# Mutations in a minibinder against a YtkA-like domain-containing protein

The target is a YtkA-like domain-containing protein from unclassified Candidatus Aminicenantes.

Target sequence: MEIEVPGAGGKEVMKRAMAFLAAYCLLLGPASADKLELKKKAGEYEVGISIDRNPPVVGDNTLEVKITDAAGNPLENAKVLVNYYMPPMPRMAPMNYKEQAKFKKGRYVLEMSLIMAGPWIIILKITAGEKTTTAKFNFDAH

Starting binder sequence: MSVREQIREYLEIIRAIIEAIGDEDLMEQLEIKESLYPMLAAMGPNGERQLEILLRMLQRFYRRVVERYREVAAA

Modelled complex:
Amino acid sequence: MEIEVPGAGGKEVMKRAMAFLAAYCLLLGPASADKLELKKKAGEYEVGISIDRNPPVVGDNTLEVKITDAAGNPLENAKVLVNYYMPPMPRMAPMNYKEQAKFKKGRYVLEMSLIMAGPWIIILKITAGEKTTTAKFNFDAH
Amino acid sequence: MSVREQIREYLEIIRAIIEAIGDEDLMEQLEIKESLYPMLAAMGPNGERQLEILLRMLQRFYRRVVERYREVAAA
């Protein structure tokens, strides 16, 4: 019926339809982003992780960790121990991996190998000076 | 050389290096990775992708273990 009102009503409906379609396309675009990003507060820090596959995959994934202090400055010269694991399975050795991420250009980077699909947990142990702070993240690998 | 032969060789040389360092944390990590091999090998062709992932994991672990050995030797 939008065509049956050739005056201002017809043009206004067309503008709204095109705006809605454009907004819809914008929403769909970001929903398929190539990275998984999770962020939370841990103690005095804001801790974000980024995984270069979304969803993370069975195989190799690049984990990047960004840590900022209360003033918004990057936390540098910290030790970031990454512990990633699947929930324990009684008849198997734990799939529980620990490795220190390396600092590169304002972030802490680790190549994270995920052996199986399913739920994974990351615990970050962040040591700066004598203080240790932890942050926990969950995701499913496909 | 096959993926399985490469895995066994990495496990063997990594163990020798870790034993020379005496690093208990690295030994624990080796044992966890080592315990995956027989499980994945028993899956036959269905476990081949996982064995390839394990091999890459061991290659990275080897570099980390060698780095640690050099740090201890320099101390």
């Amino acid at each position: 019926m939008e065509i049956e009102v050739p005056g201002a009503g017809g043009k206004e409906v067309m503008k709204r339809a095109m705006a809605f379609l454009a907004a819809y396309c914008l929403l769909l675009g970001p929903a398929s982003a190539d990275k998984l990003e999770l962020k939370k507060k841990a103690g005095e820090y804001e801790v974000g992780i980024s995984i270069d596959r979304n969803p993370p995959v069975v195989g190799d994934n690049t984990l990047e960790v960004k840590i900022t202090d209360a003033a918004g400055n990057p936390l540098e010269n910290a030790k970031v121990l990454v512990n990633y694991y699947m929930p324990p399975m009684p008849r198997m050795a734990p799939m529980n991996y620990k490795e220190q991420a390396k600092f590169k250009k304002g972030r802490y980077v680790l190549e994270m190998s995920l052996i199986m699909a399913g739920p994974w947990i990351i615990i970050l142990k962040i040591t700066a000076g004598e203080k240790t702070t932890t942050a926990k993240f969950n995701f499913d690998a496909h | 050389m096959s993926v399985r032969e490469q895995i066994r060789e990495y496990l063997e040389i990594i163990r020798a290096i870790i034993e020379a360092i005496g690093d208990e944390d690295l030994m624990e990590q080796l044992e966890i990775k080592e315990s995956l091999y027989p499980m994945l090998a028993a899956m036959g062709p269905n476990g081949e992708r996982q064995l390839e992932i394990l091999l890459r994991m061991l290659q990275r672990f080897y570099r980390r273990v060698v780095e640690r050995y050099r740090e201890v030797a320099a101390a």

All structures and effects on binding described here are computational predictions, not measurements.

## R56L, R60Y and E67D

Together, R56L, R60Y and E67D are predicted to impair binding severely, so the starting sequence remains the working design. On binder helix 3, R56 and R60 originally form salt bridges with target D60, and E67 pairs with target K102. The mutant cannot be placed reliably on the target. Losing both positive charges is a plausible cause, but the three effects are not separated.

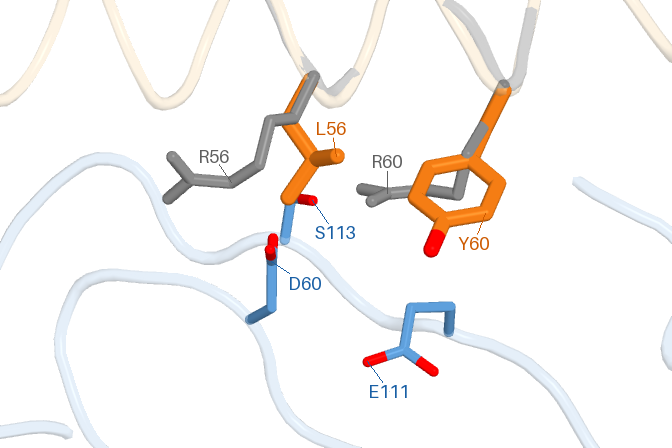
R60Y and R56L are overlaid on the earlier pose, with old side chains gray, new ones orange and target D60, E111 and S113 blue. The close-ups each come from a single predicted structure, whose polar contacts are dashed; the text follows the consensus of the predictions, so the two can differ.

## R60H

With R60H alone, the modelled interaction gets much weaker. Besides its salt bridge, binder R60 lies against target E111 and hydrogen-bonds to target S113. Histidine, shorter and mostly neutral, probably cannot maintain this network, although its own contacts are unresolved.

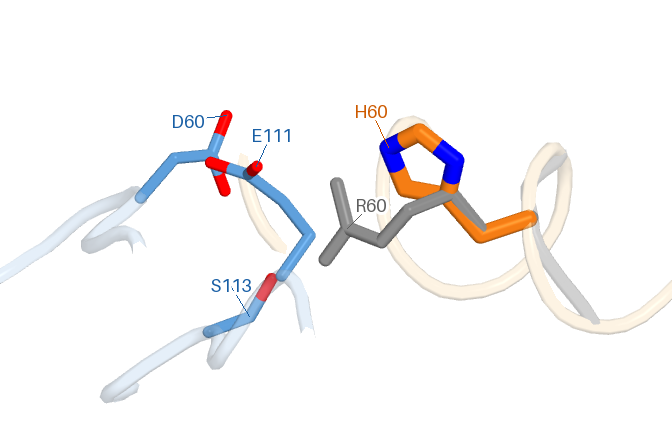
R60H is superimposed on the earlier pose beside target D60, E111 and S113.

## R60P

The R60P design is predicted to bind far worse. No dependable binding geometry emerges. Like histidine, proline lacks arginine's reach and charge, and it may also distort helix 3.

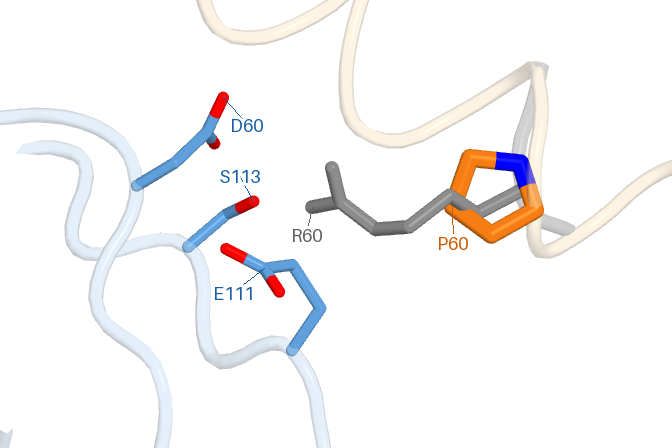
R60P is overlaid on the earlier pose near target D60, E111 and S113.

## Q29M

Q29M is far inferior by the score. On binder helix 2, Q29 hydrogen-bonds to the backbone of target strand residues N96 and K98 while resting against Y97 and K98. Methionine is similar in size but has no side-chain amide, which may explain why the mutant's placement is uncertain.

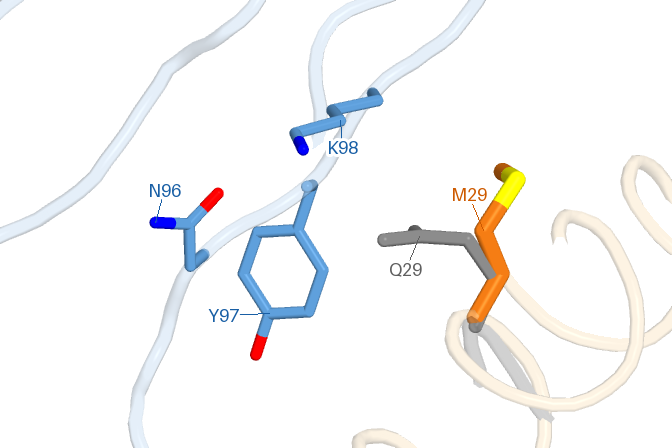
Q29M is laid onto the earlier pose with target N96, Y97 and K98.

## R49Y

R49Y is predicted to improve binding greatly and enters the working design. Both side chains at this helix 3 position contact V58 in a target loop, while binder L36 loses its contact with target M95. An aromatic ring may suit the nonpolar valine better than arginine does, but the contacts do not explain so large a gain.

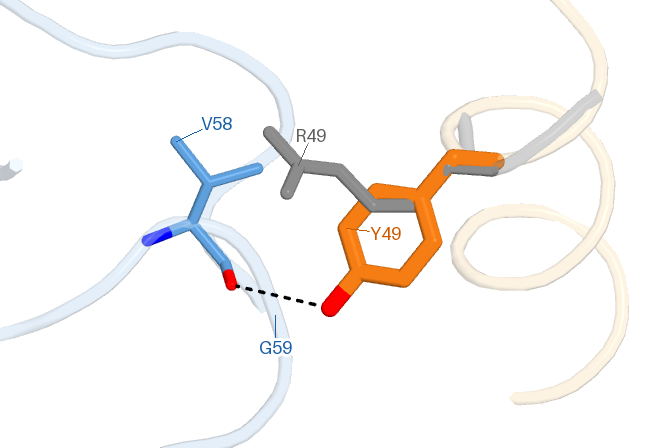
R49Y is shown beside target V58 and G59.

## K33H and M39E

The modelled interaction gets stronger with K33H and M39E, and both helix 2 mutations are carried forward. Binder H33 sits against target Y97, as the lysine did. Binder E39 keeps methionine's contacts with target loop residues M92 and A93 and adds a hydrogen bond to the A93 backbone. Binder I32 also gains contact with target N96. The added bond may help, but neither mutation is tested alone.

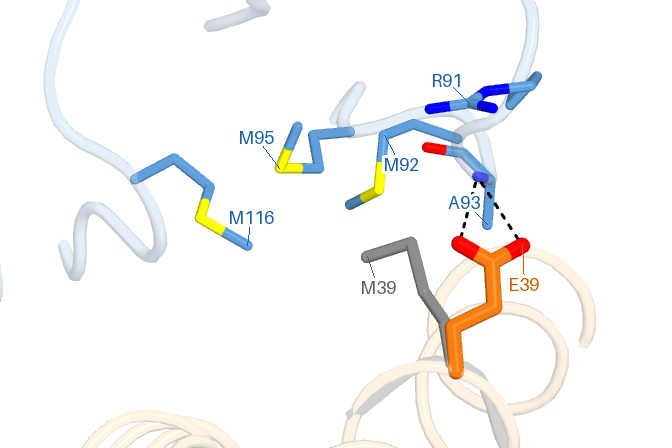
M39E appears with target R91, M92, A93, M95 and M116.

## Y49I

Y49I is predicted to impair binding sharply, so tyrosine stays. In the working design, binder Y49 both touches target V58 and hydrogen-bonds to its backbone, whereas isoleucine makes no persistent contact. Binder Q29 also loses its bond to target N96, and binder L36 its contact with target I115. Hydrophobicity without reach seems insufficient here.

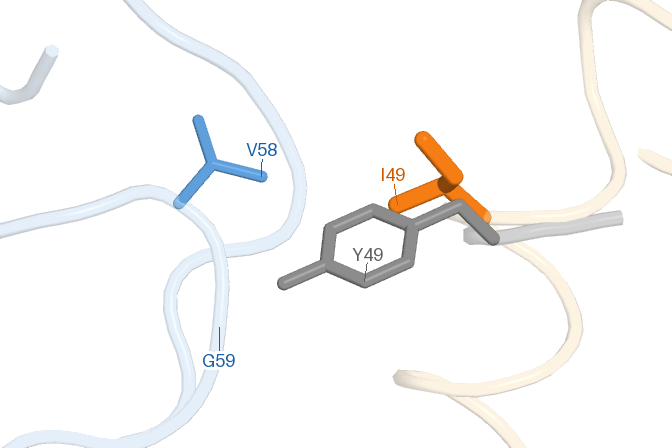
Y49I is shown near target V58 and G59.

## Q29E

The design carrying Q29E is predicted to bind much worse and is set aside. Glutamate has glutamine's shape but cannot donate a side-chain hydrogen bond. The bonds to the target N96 and K98 backbone disappear, and the new negative charge lies near target E99, where repulsion is likely. Binder I32, L36 and R64 lose contacts too.

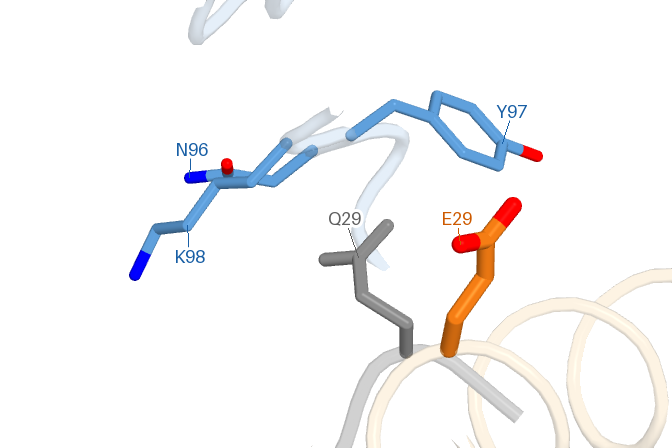
Q29E appears alongside target N96, Y97 and K98.

## I53V

I53V is inferior by the score and is not kept. From helix 3, binder I53 spans target loop residues V58, G59 and I115. Valine, one carbon smaller, no longer reaches V58, a loss that a new contact between binder L40 and target I115 apparently does not offset.

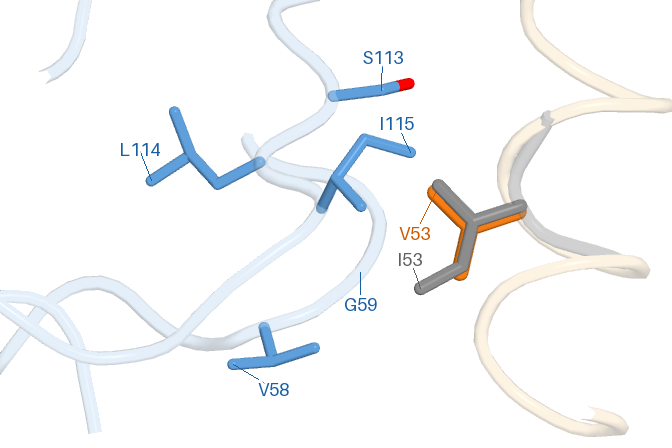
I53V is shown among target V58, G59, S113, L114 and I115.

## L40P

With L40P, the modelled interaction becomes far weaker, and leucine is retained. Binder L40 only grazes target M116, yet the mutant has no reliable bound arrangement. Proline lacks the backbone NH used in helical hydrogen bonding, so disruption of helix 2 is a likelier cause than lost contact.

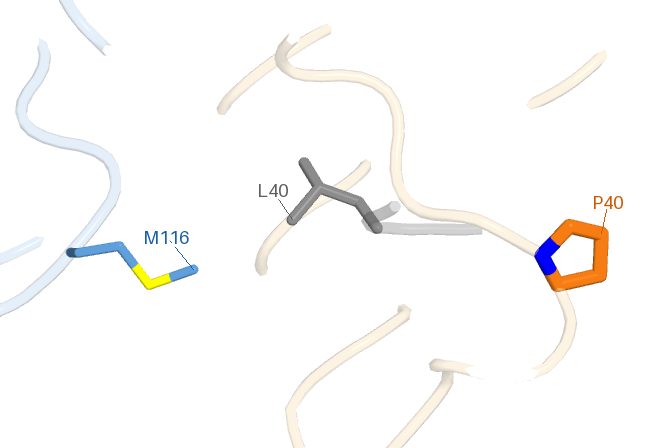
L40P is superimposed on the earlier pose near target M116.

## L54E

L54E is predicted to improve binding and joins the working design. Leucine and glutamate at this helix 3 position both make only marginal contact with target I115. Binder M57 loses contact with that residue, and binder R64 loses its hydrogen bond to the target K98 backbone. These changes leave the gain unexplained.

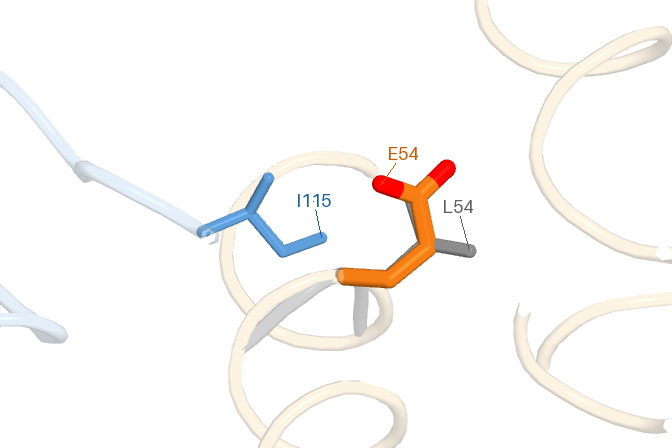
L54E is shown next to target I115.

## L26D and P38A

Combining L26D and P38A gives a design predicted to bind worse, and the pair is dropped. Neither helix 2 position engages the target consistently, before or after. Elsewhere, binder L36 loses target A93 and M95, and binder Y49 loses its bond to target V58, although binder R56 and M57 gain packing. The effect is presumably indirect and cannot be assigned to either mutation.

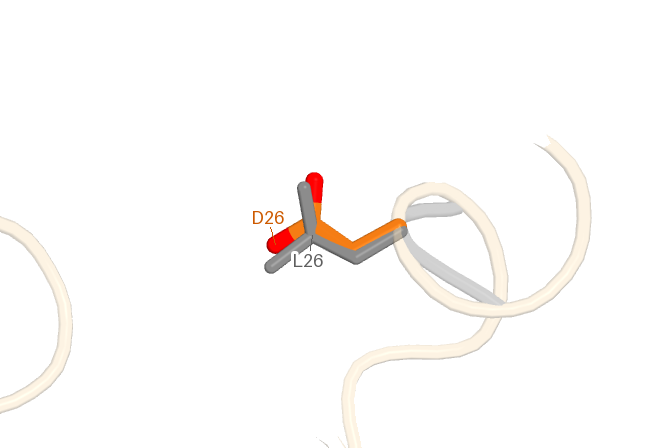
L26D is shown with no target residue close enough to draw.

## L36W

By the score, L36W is far inferior, and the working design is unchanged. On helix 2, binder L36 nestles against target A93, M95 and I115. Tryptophan keeps I115 but otherwise shifts to target P94 and Y97, hydrogen-bonding to the latter. Binder E39 meanwhile loses its hold on target M92 and A93, suggesting that the bulky ring disrupts the fit against this loop.

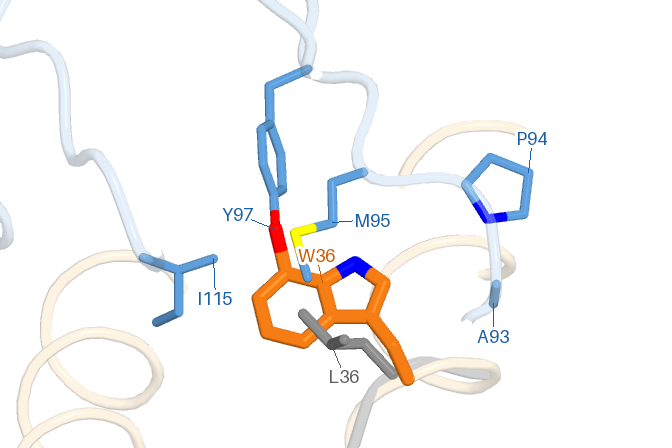
L36W appears with target A93, P94, M95, Y97 and I115.

## L36K, P38A and E54L

L36K, P38A and the reversion E54L are together predicted to improve binding, and all are carried forward. Binder K36 gives up target A93 but still contacts M95 and I115, presumably through its flexible hydrocarbon stem. Binder A38 stays off the interface, and the restored L54 now rests against target I115.

Binder M57 and R64 recover their contacts with target I115 and K98, respectively, and binder R56 gains packing against target D60. However, binder Y49 loses target V58, and binder Q50 loses target M116. No single mutation can be credited, particularly as L54E was favorable in its earlier context.

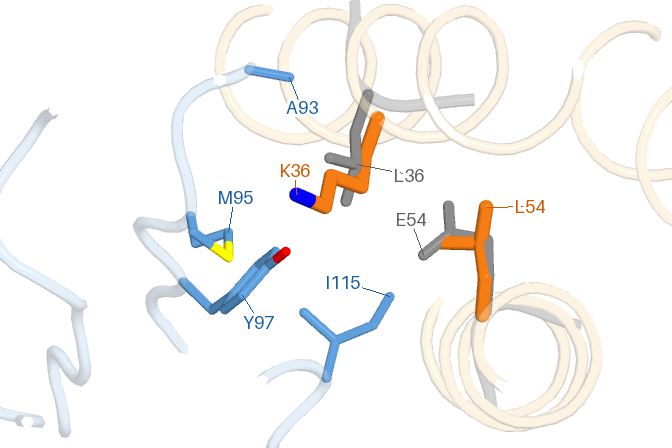
L36K and E54L are shown with target A93, M95, Y97 and I115.

## Q29L

Q29L makes the modelled interaction much weaker and is discarded. Leucine merely brushes target N96 and K98, whose backbone glutamine hydrogen-bonds to, and binder R64 loses its salt bridge with target E99. Taken with methionine and glutamate, this points to a need for the neutral amide.

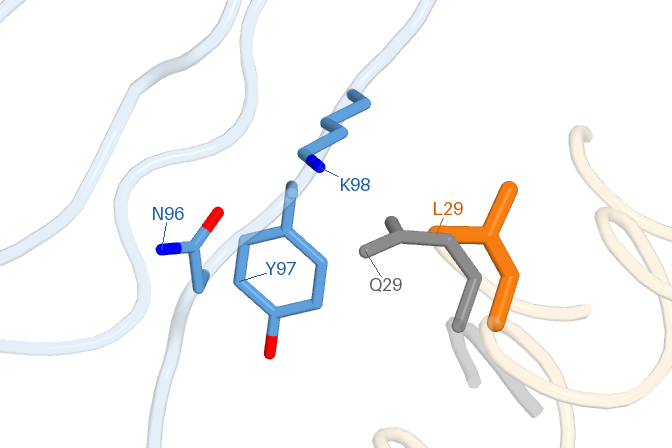
Q29L is shown beside target N96, Y97 and K98.

## S35I, R64Y and E67D

The design with S35I, R64Y and E67D is predicted to bind far worse and is not adopted. Binder position 35, on helix 2, remains at the fringe near target A93, and binder D67 preserves the salt bridge to target K102. On helix 3, Y64 contacts target E99 and Q100 but lacks arginine's salt bridge to E99 and hydrogen bond to the K98 backbone. That loss may outweigh a new bond from binder R60 to the target E111 backbone, though no mutation is isolated.

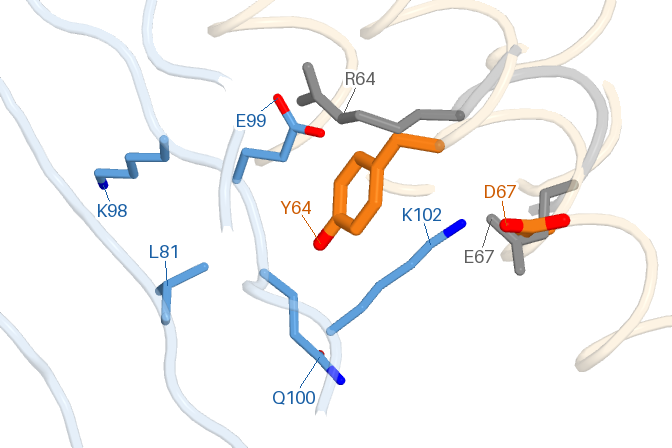
R64Y and E67D appear with target L81, K98, E99, Q100 and K102.

## R56V

R56V is predicted to impair binding greatly, so arginine stays. Binder R56 lies against target D60 and pairs with its charge, whereas the valine mutant cannot be positioned with confidence. Binder R60 is still present, which suggests that this aspartate is best served by both arginines.

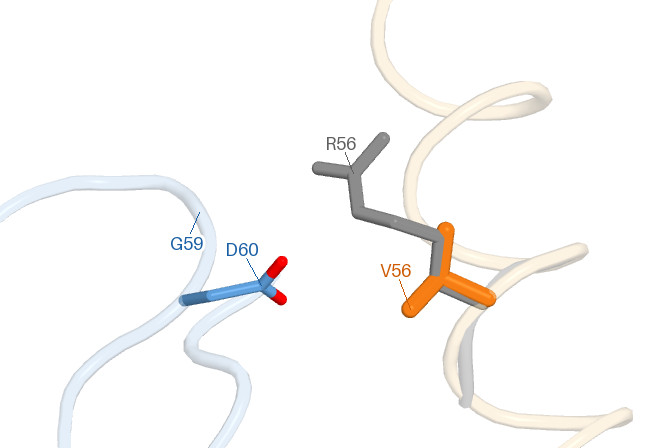
R56V is overlaid on the earlier pose near target G59 and D60.

## K33H, L36K, P38A, M39E and R49Y

The best design overall differs from the start by K33H, L36K, P38A, M39E and R49Y. It is predicted to bind far better than the starting binder, and its interface is modelled with confidence.

Final binder sequence: MSVREQIREYLEIIRAIIEAIGDEDLMEQLEIHESKYAELAAMGPNGEYQLEILLRMLQRFYRRVVERYREVAAA

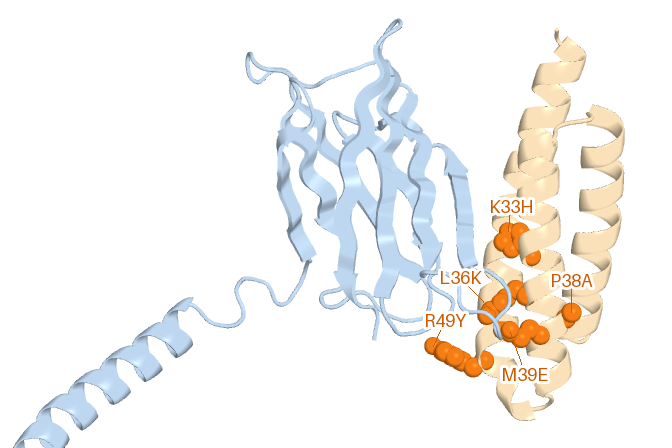
The final complex shows the target in pale blue and the binder in pale orange, with side chains that differ from the start as orange spheres.

## What the predictions favor

The predictions favor specific polar partners for the target's strands: glutamine at binder position 29 for the N96 and K98 backbone, and arginines at 56 and 60 for target D60. Arginine at 64 for target E99 and an acidic residue at 67 for target K102 also persist, though these positions are varied only in combinations.

Nonpolar packing centers on target Y97, met by binder I32, H33 and M57, and on target I115, met by binder K36, Q50, I53, L54 and M57. Isoleucine is preferred to valine at binder position 53, and leucine or lysine to tryptophan at 36. Glutamate at 39, introduced alongside H33, bonds to the target A93 backbone. Tyrosine is favored at 49, although its contact with target V58 is absent from the final model.

The predictions argue against replacing the binder's Q29 amide or its salt-bridging arginines, placing negative charge beside target E99, crowding the target loop around A93, and introducing proline into the contacting helices.